# Sequence changes in an antibody Fv modelled against a thioredoxin family protein

The target was a thioredoxin family protein from *Lactiplantibacillus plantarum*: MRQRLSKKTPAVLLFYQLGCRDCRQIAPQVLRSEFKNYFSQTLQIVNINTQKAENRRYLTQFKVTQTPTLIRYDHGQVTRYQGTNLTKIKHLLTEN

The starting Fv, with VH and VL each numbered sequentially, was: VH: QITLKESGPTLVKPTQTLTLTCTVSGFSLTERSVHWIRQPPGKALEWLGVIFYDGRKLYNAAFMSRLTITKDNSKNQVVLTMNNMDPVDTATYYCARQLSGDIALAYWGQGTLVTVSS VL: DIQMTQSPSSLSASVGDRVTITCKASQDIDDNLAWYQQKPGKAPKLLIYDASKRATGVPDRFSGSGYGTDFTFTISSLQPEDIATYFCQQYDIPSFTFGQGTKLEIK

Folding the sequences together gives this model.
């Protein structure tokens, strides 16, 4: 997490780990959404590898126990989703 | 009002290098990406590449060995350079800008026909 | 590269007819598909993006649907000014490929 998050721009924290079957299942949708966001820069997406030691504090802070987990911060609202439903994941990774 | 306009030579000899300039207005090249597309007479459109707002580039693999896209943010200019032109490269060349928040191409230049012949 | 195949390659219809054009992708592109109108000697005009969303200023008679590999573009009631060639384009994976086009004529 080296990029500073804007307070006014929606943000999504995406918790994942390598070798996770569920993470692999959603990866095509995540990559599509991140690619479109690269063109627009309207959503701040932070990918957090839960296997890295420097990220352990975020697991505790955000109470993440399973991967994949998405946490969206959008104008004071917080939406949390853990699972593999592609429609829900696409919605969370899309500017609305 | 968002506009794009292609300029450059309309006739090029085989083996020569084509240089086209896209002059933009109504938006900043530091905020939006610009694409190049061409259309051979009577044929489908071909996407050539994009230069992103941050200066990164993606090229169509079929053209990447001879294609370069550059820009000058302060002059509002995007430049296409294509080496080793061949008669099959005869086409109308367009620059275009995408929608805000999407990749679909909403704003197009009028296009410039480039003929490659001996 | 993802191939985009349009059907039909040409179409003749009467004013007031419902016109349907299809586009098939060689692999799943989600909803990352646009439809363009191109009149002779003019640049393409964006009509539909993300498979089903109308661009600003595009009349309601133009619509799109589809997801994955099979996409449909519809003109609900053909008007004389709709004579053009129509193209789909995918933008899921570079290169952002176009269909070969459908030439629409009025009977």

All structures and effects on binding came from computational predictions of the complex, not from measurements.

## 1. VL D28W

With VL D28W, affinity for the target was predicted to decrease. The aspartate, in CDR-L1, had hydrogen-bonded through its backbone to target R32. Tryptophan could in principle keep that bond, so its bulk or the lost charge may have mattered, but the variant could not be placed reliably on the target. The change was discarded.

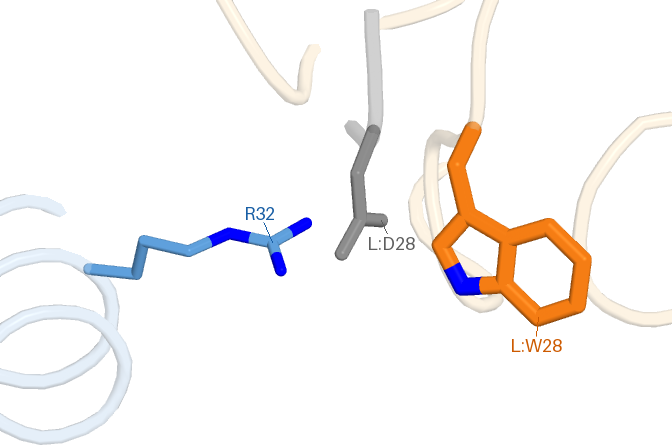
VL D28W is shown beside target R32, with the old side chain gray, the new one orange and the target residue blue. Here and below, any dashes link polar atoms that lie close in one sampled model; a bond that most other predictions lack is treated as absent in the text.

## 2. VL F96W

Against the parent sequence, VL F96W was predicted to make a poorer binder. The CDR-L3 phenylalanine had rested against target F35 and F39. No dependable complex emerged with tryptophan, whose larger ring perhaps did not fit this aromatic patch, and phenylalanine was retained.

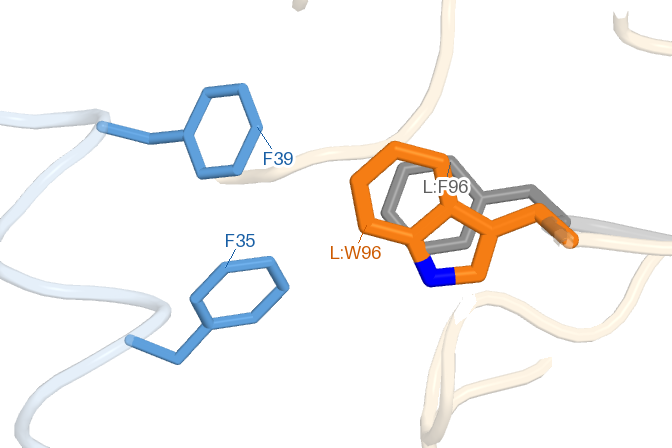
VL F96W is shown with target F35 and F39.

## 3. VH I103L and VL D50T

The pair VH I103L and VL D50T was computed to be unfavorable for binding. In CDR-H3, I103 had contacted target F35, K36 and F39, while D50 in CDR-L2 formed a salt bridge with target K36. Altered hydrophobic shape or lost charge could have been responsible, but the new binding geometry was uncertain. Neither change was kept.

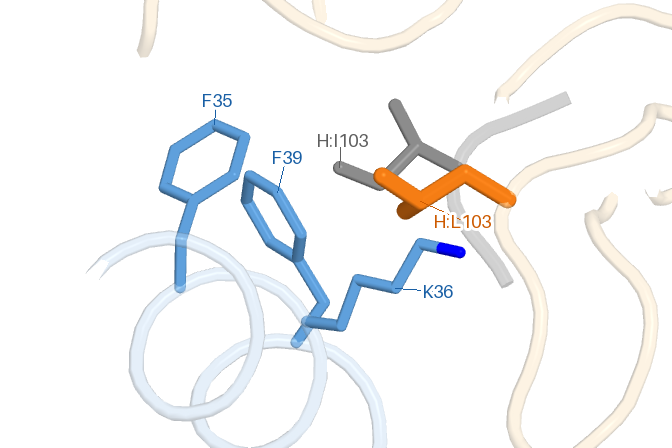
VH I103L is shown with target F35, K36 and F39.

## 4. VH S33N and R56K

Introduced together, VH S33N and R56K improved the predicted affinity. The CDR-H1 serine had only grazed target F39, whereas the longer asparagine hydrogen-bonded to its backbone. At position 56 in CDR-H2, both residues made marginal contact with target Y38. Elsewhere, the VH E31 backbone gained a hydrogen bond to target Q41, and VL F96 lost its packing against target F35. The asparagine bond offered a plausible explanation, although neither change was tested alone. This variant became the parent sequence.

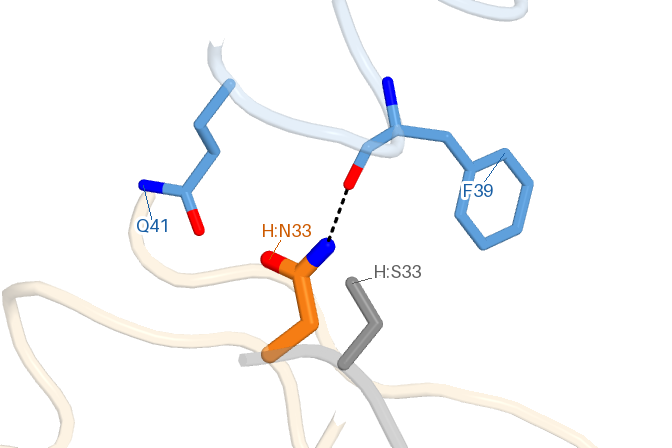
VH S33N is shown with target F39 and Q41.

## 5. VH Y53T

Following VH Y53T, affinity was expected to fall. The CDR-H2 tyrosine had lain against target Y38 and Q41, while threonine offered only a hydrogen bond to Q41. Neighboring VH D54 lost its hydrogen bond to target Y38, and VH D102 gained a salt bridge with target K36. The new polar contacts apparently did not compensate for the losses around Y38, and tyrosine stayed.

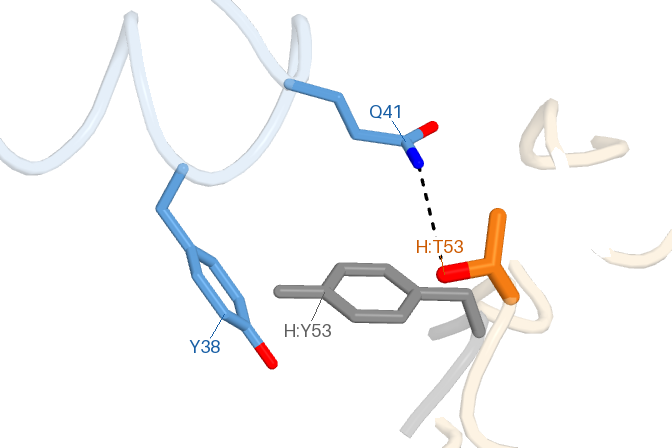
VH Y53T is shown with target Y38 and Q41.

## 6. VH R32L and Q98K

Relative to the parent sequence, VH R32L with Q98K was predicted to yield a far poorer binder. VH R32 in CDR-H1 had scarcely reached target Q41, but Q98 in CDR-H3 had hydrogen-bonded to the backbone of target F39. Lysine may have put an unpaired charge where a neutral amide fitted, though without a reliable complex or separate variants this remained conjecture. Both changes were dropped.

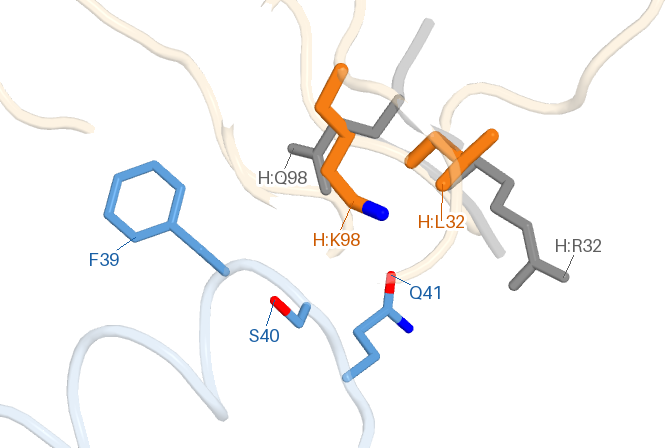
VH Q98K and R32L are shown with target F39, S40 and Q41.

## 7. VH R32F and Y53L, VL D28Y and D30E

Combining VH R32F and Y53L with VL D28Y and D30E was modelled as strongly unfavorable. VH F32 made no consistent contact, and VH L53 packed against target Q41 but not Y38. VL Y28 lacked the earlier backbone hydrogen bond to target R32, whereas VL E30 preserved the salt bridges to target R32 and K90. Those two losses may have outweighed new packing by VL P94 and F96 against target F39 and F35, respectively. The parent sequence stood.

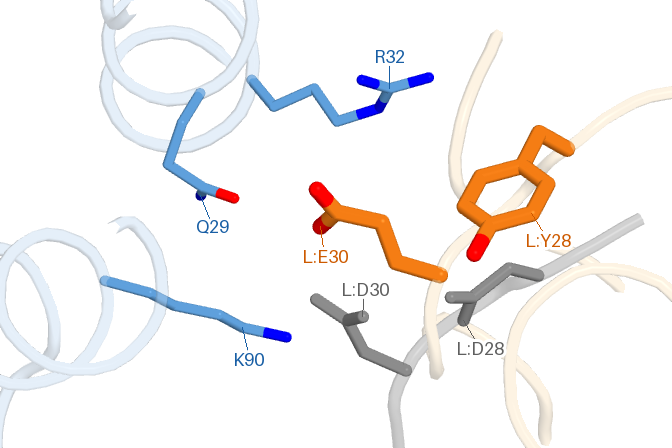
VL D30E and D28Y are shown with target Q29, R32 and K90.

## 8. VH G101K

Introducing VH G101K left the predicted affinity about the same. The CDR-H3 glycine had lightly brushed target S40 and T42, while lysine lay against T42 and formed a salt bridge with target E95. The cost of desolvating and ordering a flexible, charged side chain may have offset these contacts. The change was not adopted from this variant.

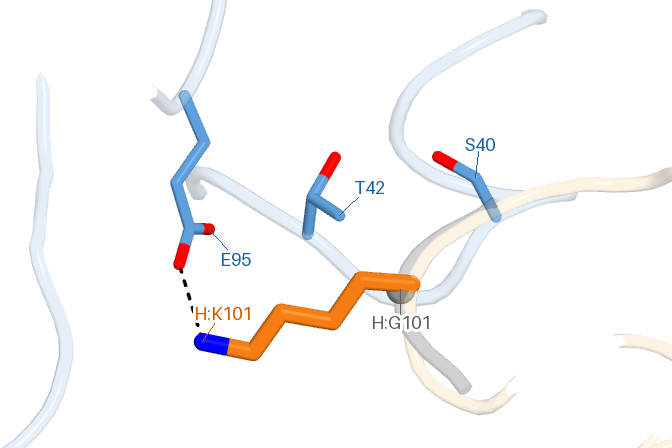
VH G101K is shown with target S40, T42 and E95.

## 9. VH I103Y and VL D30S

With VH I103Y and VL D30S, affinity was predicted to drop sharply. The isoleucine had fitted against target K36, F39 and S40, and the aspartate had paired with target R32 and K90. Crowding by tyrosine and loss of charge were both plausible causes, but the model was too uncertain to distinguish them. Neither was carried forward.

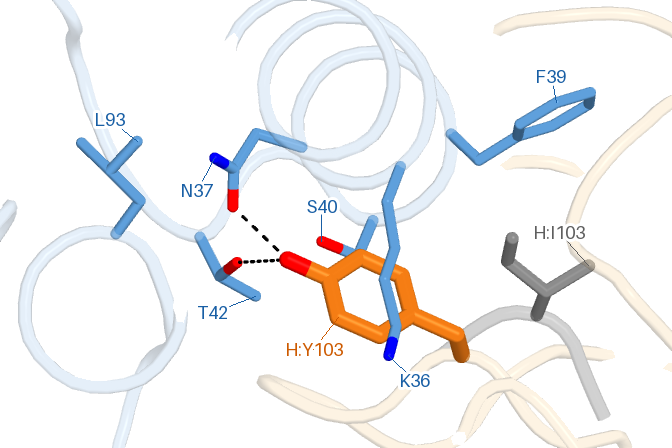
VH I103Y is shown with target K36, N37, F39, S40, T42 and L93.

## 10. VH E31Q, V50W and D54V, VL D92Q

Compared with the parent sequence, VH E31Q, V50W and D54V plus VL D92Q gave a much weaker predicted binder. VH E31 and D54 had hydrogen-bonded to target Q41 and Y38, respectively, VH V50 had contacted target F39, and VL D92 had formed a salt bridge with target R32. The variant removed three acids and added bulk beside F39, but produced no trustworthy complex from which to assign the loss. It was set aside.

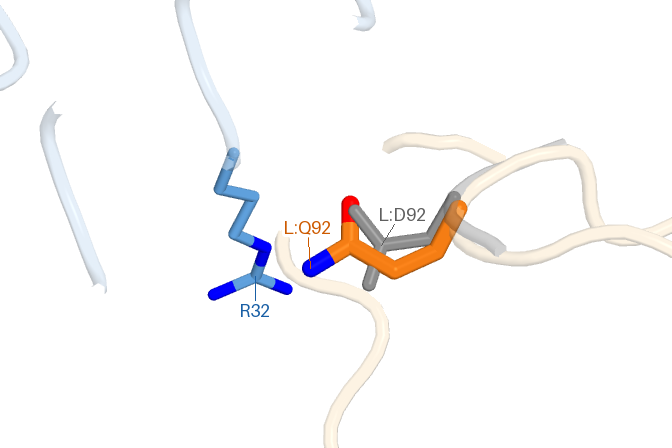
VL D92Q is shown with target R32, with the variant superimposed on the earlier design's pose.

## 11. VL D30A

VL D30A was predicted to be unfavorable for binding. Alanine at this CDR-L1 position lay against target R32 but could not reproduce the aspartate's salt bridges to R32 and K90. As a single change, it suggested that these basic target residues favored an acidic partner over simple contact. Aspartate was retained.

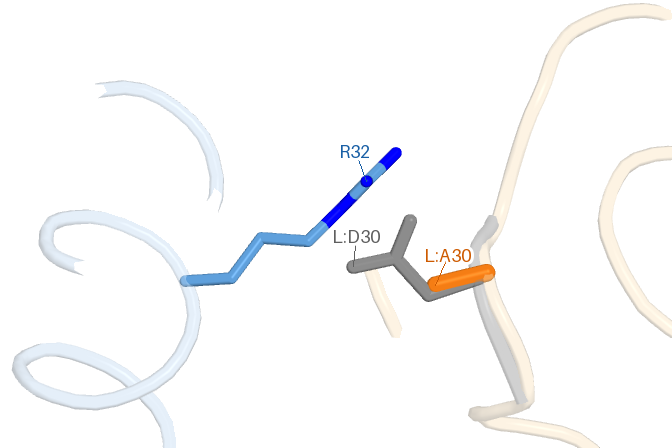
VL D30A is shown with target R32, with the old binder superimposed on the new pose.

## 12. VL I29Y

When VL I29Y was introduced, computed affinity was essentially conserved. The CDR-L1 isoleucine had only skimmed target R32, and tyrosine found no stable contact, suggesting a peripheral position. VL D30 and D92 gained salt bridges with target K36 without evident net benefit. The parent sequence was unchanged.

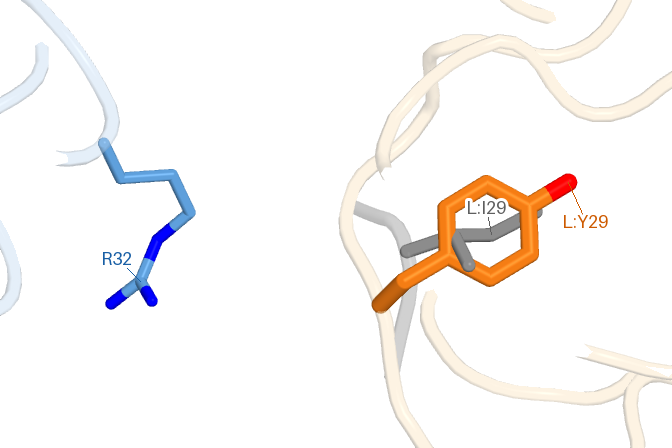
VL I29Y is shown with target R32.

## 13. VH N33H, Q98I and G101T, VL D28W

After VH N33H, Q98I and G101T together with VL D28W, affinity was expected to decrease greatly. VH N33 and Q98 had both hydrogen-bonded to the backbone of target F39, VH G101 had made little contact, and the VL D28 backbone had bonded to target R32. The variant's placement was unresolved. Losing both amides may have been costly, but VL D28W had already been unfavorable alone. All four changes were discarded.

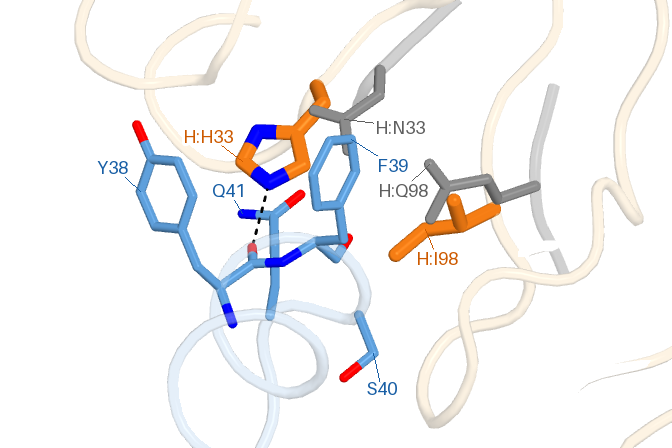
VH N33H and Q98I are shown with target Y38, F39, S40 and Q41.

## 14. VH H35K and VL I29Q

Against the parent sequence, VH H35K with VL I29Q was predicted to leave a poorer binder. The CDR-H1 histidine had packed against target F39, which lysine hardly reached, while VL position 29 remained at the fringe of target R32. Exchanging a ring for a charge beside F39 seemed the likelier cause, though it was not isolated. Neither change was kept.

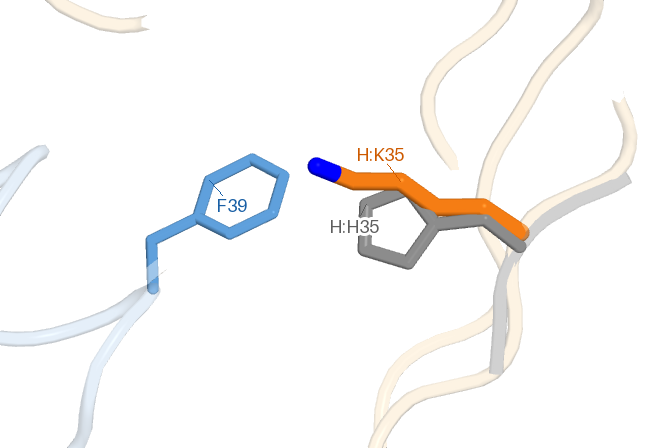
VH H35K is shown with target F39.

## 15. VH D102S

VH D102S was computed to be favorable for binding. Both residues at this CDR-H3 position made only glancing contact with target S40, so direct contacts did not explain the gain. VL D31, however, acquired a salt bridge with target K36, and removing a competing acid may have allowed this pairing. The variant became the parent sequence.

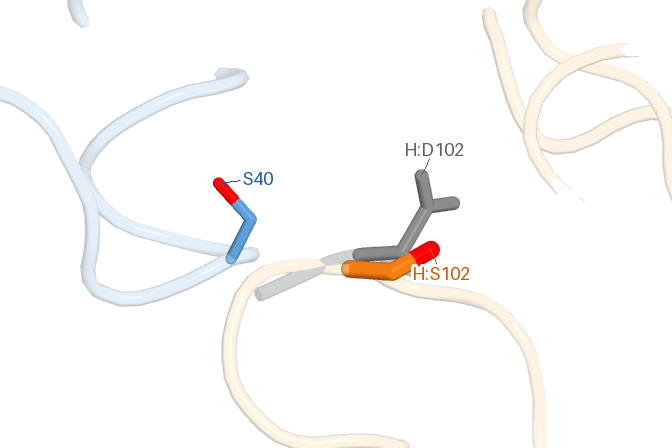
VH D102S is shown with target S40.

## 16. VH E31S, F52V and G101K, VL I93G

Introduced together, VH E31S, F52V and G101K and VL I93G raised the predicted affinity. VH S31 kept the backbone hydrogen bond to target Q41, and the smaller VH V52 still contacted target Y38 and F39. VH K101 lay along target T42 and E95, forming a salt bridge with the latter, while VL G93 in CDR-L3 just reached target F35.

Elsewhere, VH L58 and VL F96 gained packing against target F35, and VL D28 gained a salt bridge with target R32. Packing was lost from VH H35, VH Y53 and VL P94 to target F39, Y38 and F35, respectively. Since G101K alone had been neutral in an earlier parent sequence, the benefit may have reflected a collective resettling of the interface. All four changes were carried forward.

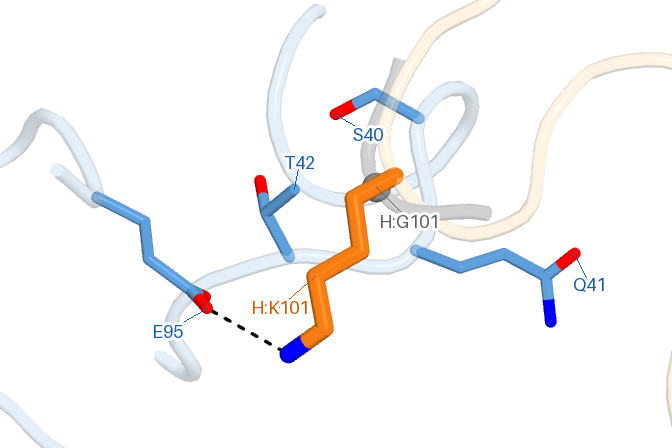
VH G101K is shown with target S40, Q41, T42 and E95.

## 17. VH Q98Y, S100R and S102L, VL D28L

With VH Q98Y, S100R and S102L and VL D28L, affinity was predicted to fall steeply. VH Y98 lacked glutamine's hydrogen bond to the target F39 backbone, and the larger VH R100 and L102 found no lasting contacts where the serines had made faint ones. VL L28 lost both the hydrogen bond and the salt bridge to target R32. VL D31 switched from target K36 to K90, and VL N32 ceased packing against K36. These losses probably outweighed renewed contacts between VH Y53 and target Y38. The variant was discarded.

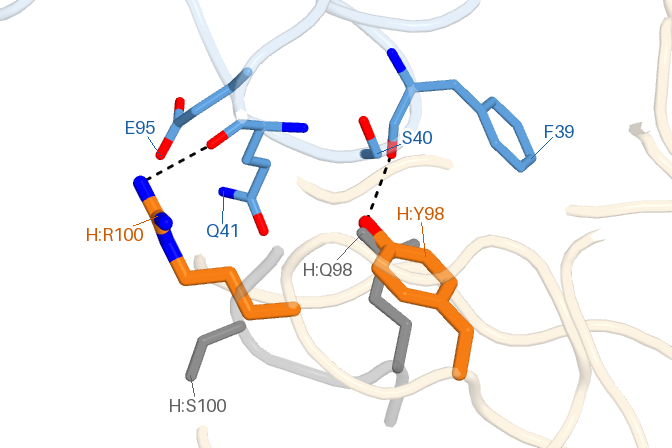
VH Q98Y and S100R are shown with target F39, S40, Q41 and E95.

## 18. VH V52N, L58D, K101G and I103V

Relative to the parent sequence, VH V52N, L58D, K101G and I103V were predicted to make a far poorer binder. In CDR-H2, N52 hydrogen-bonded to target Y38 but gave up F39, and D58 kept target F39 but lost F35. VH G101 could not pair with target E95, whereas VH V103 preserved the isoleucine's contacts. Packing from VH V50 to target F39 and from VL D30 to target K90 also disappeared, although VH Y53 and VL Y67 gained contacts with target Y38 and K90, respectively. Polar groups beside the two phenylalanines plausibly contributed to the decline, and no change was kept.

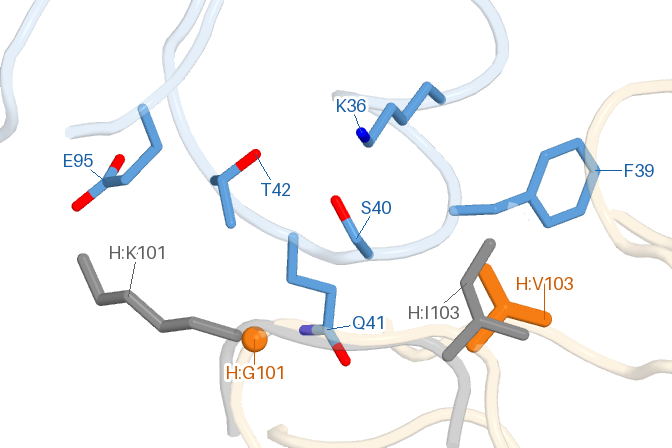
VH I103V and K101G are shown with target K36, F39, S40, Q41, T42 and E95.

## The resulting design and the target's preferences

Variant 16 was the best overall and was predicted to bind far better than the starting Fv, with a confidently modelled interface. It carried VH E31S, S33N, F52V, R56K, G101K and D102S, together with VL I93G: VH: QITLKESGPTLVKPTQTLTLTCTVSGFSLTSRNVHWIRQPPGKALEWLGVIVYDGKKLYNAAFMSRLTITKDNSKNQVVLTMNNMDPVDTATYYCARQLSKSIALAYWGQGTLVTVSS VL: DIQMTQSPSSLSASVGDRVTITCKASQDIDDNLAWYQQKPGKAPKLLIYDASKRATGVPDRFSGSGYGTDFTFTISSLQPEDIATYFCQQYDGPSFTFGQGTKLEIK

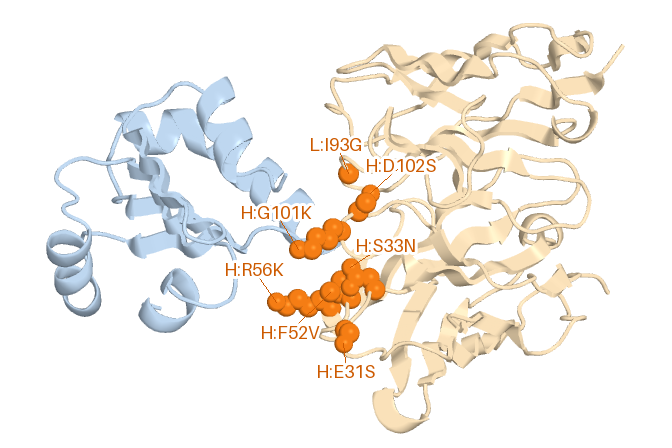
The final complex is shown with the target pale blue, the binder pale orange and the side chains differing from the start as orange spheres.

The predictions favored hydrophobic side chains against target F35, Y38 and F39, supplied by VH V50, V52, L58 and I103 and VL F96. Around this patch, they favored neutral amides at VH 33 and 98 bonding to the target F39 backbone, tyrosine at VH 53 beside target Q41, and aspartate at VH 54 bonding to target Y38. Acids at VL 28, 30, 31 and 92 complemented target R32, K36 and K90. Serine was preferred to aspartate at VH 102, while lysine at VH 101 reached target E95 but brought no predicted gain alone.

The predictions argued against tryptophan at VL 28 or 96, threonine at VH 53, and removing the acid at VL 30. Less certainly, because the changes came in groups, they also disfavored replacing the two VH amides or adding bulk or charge beside the target's aromatic patch.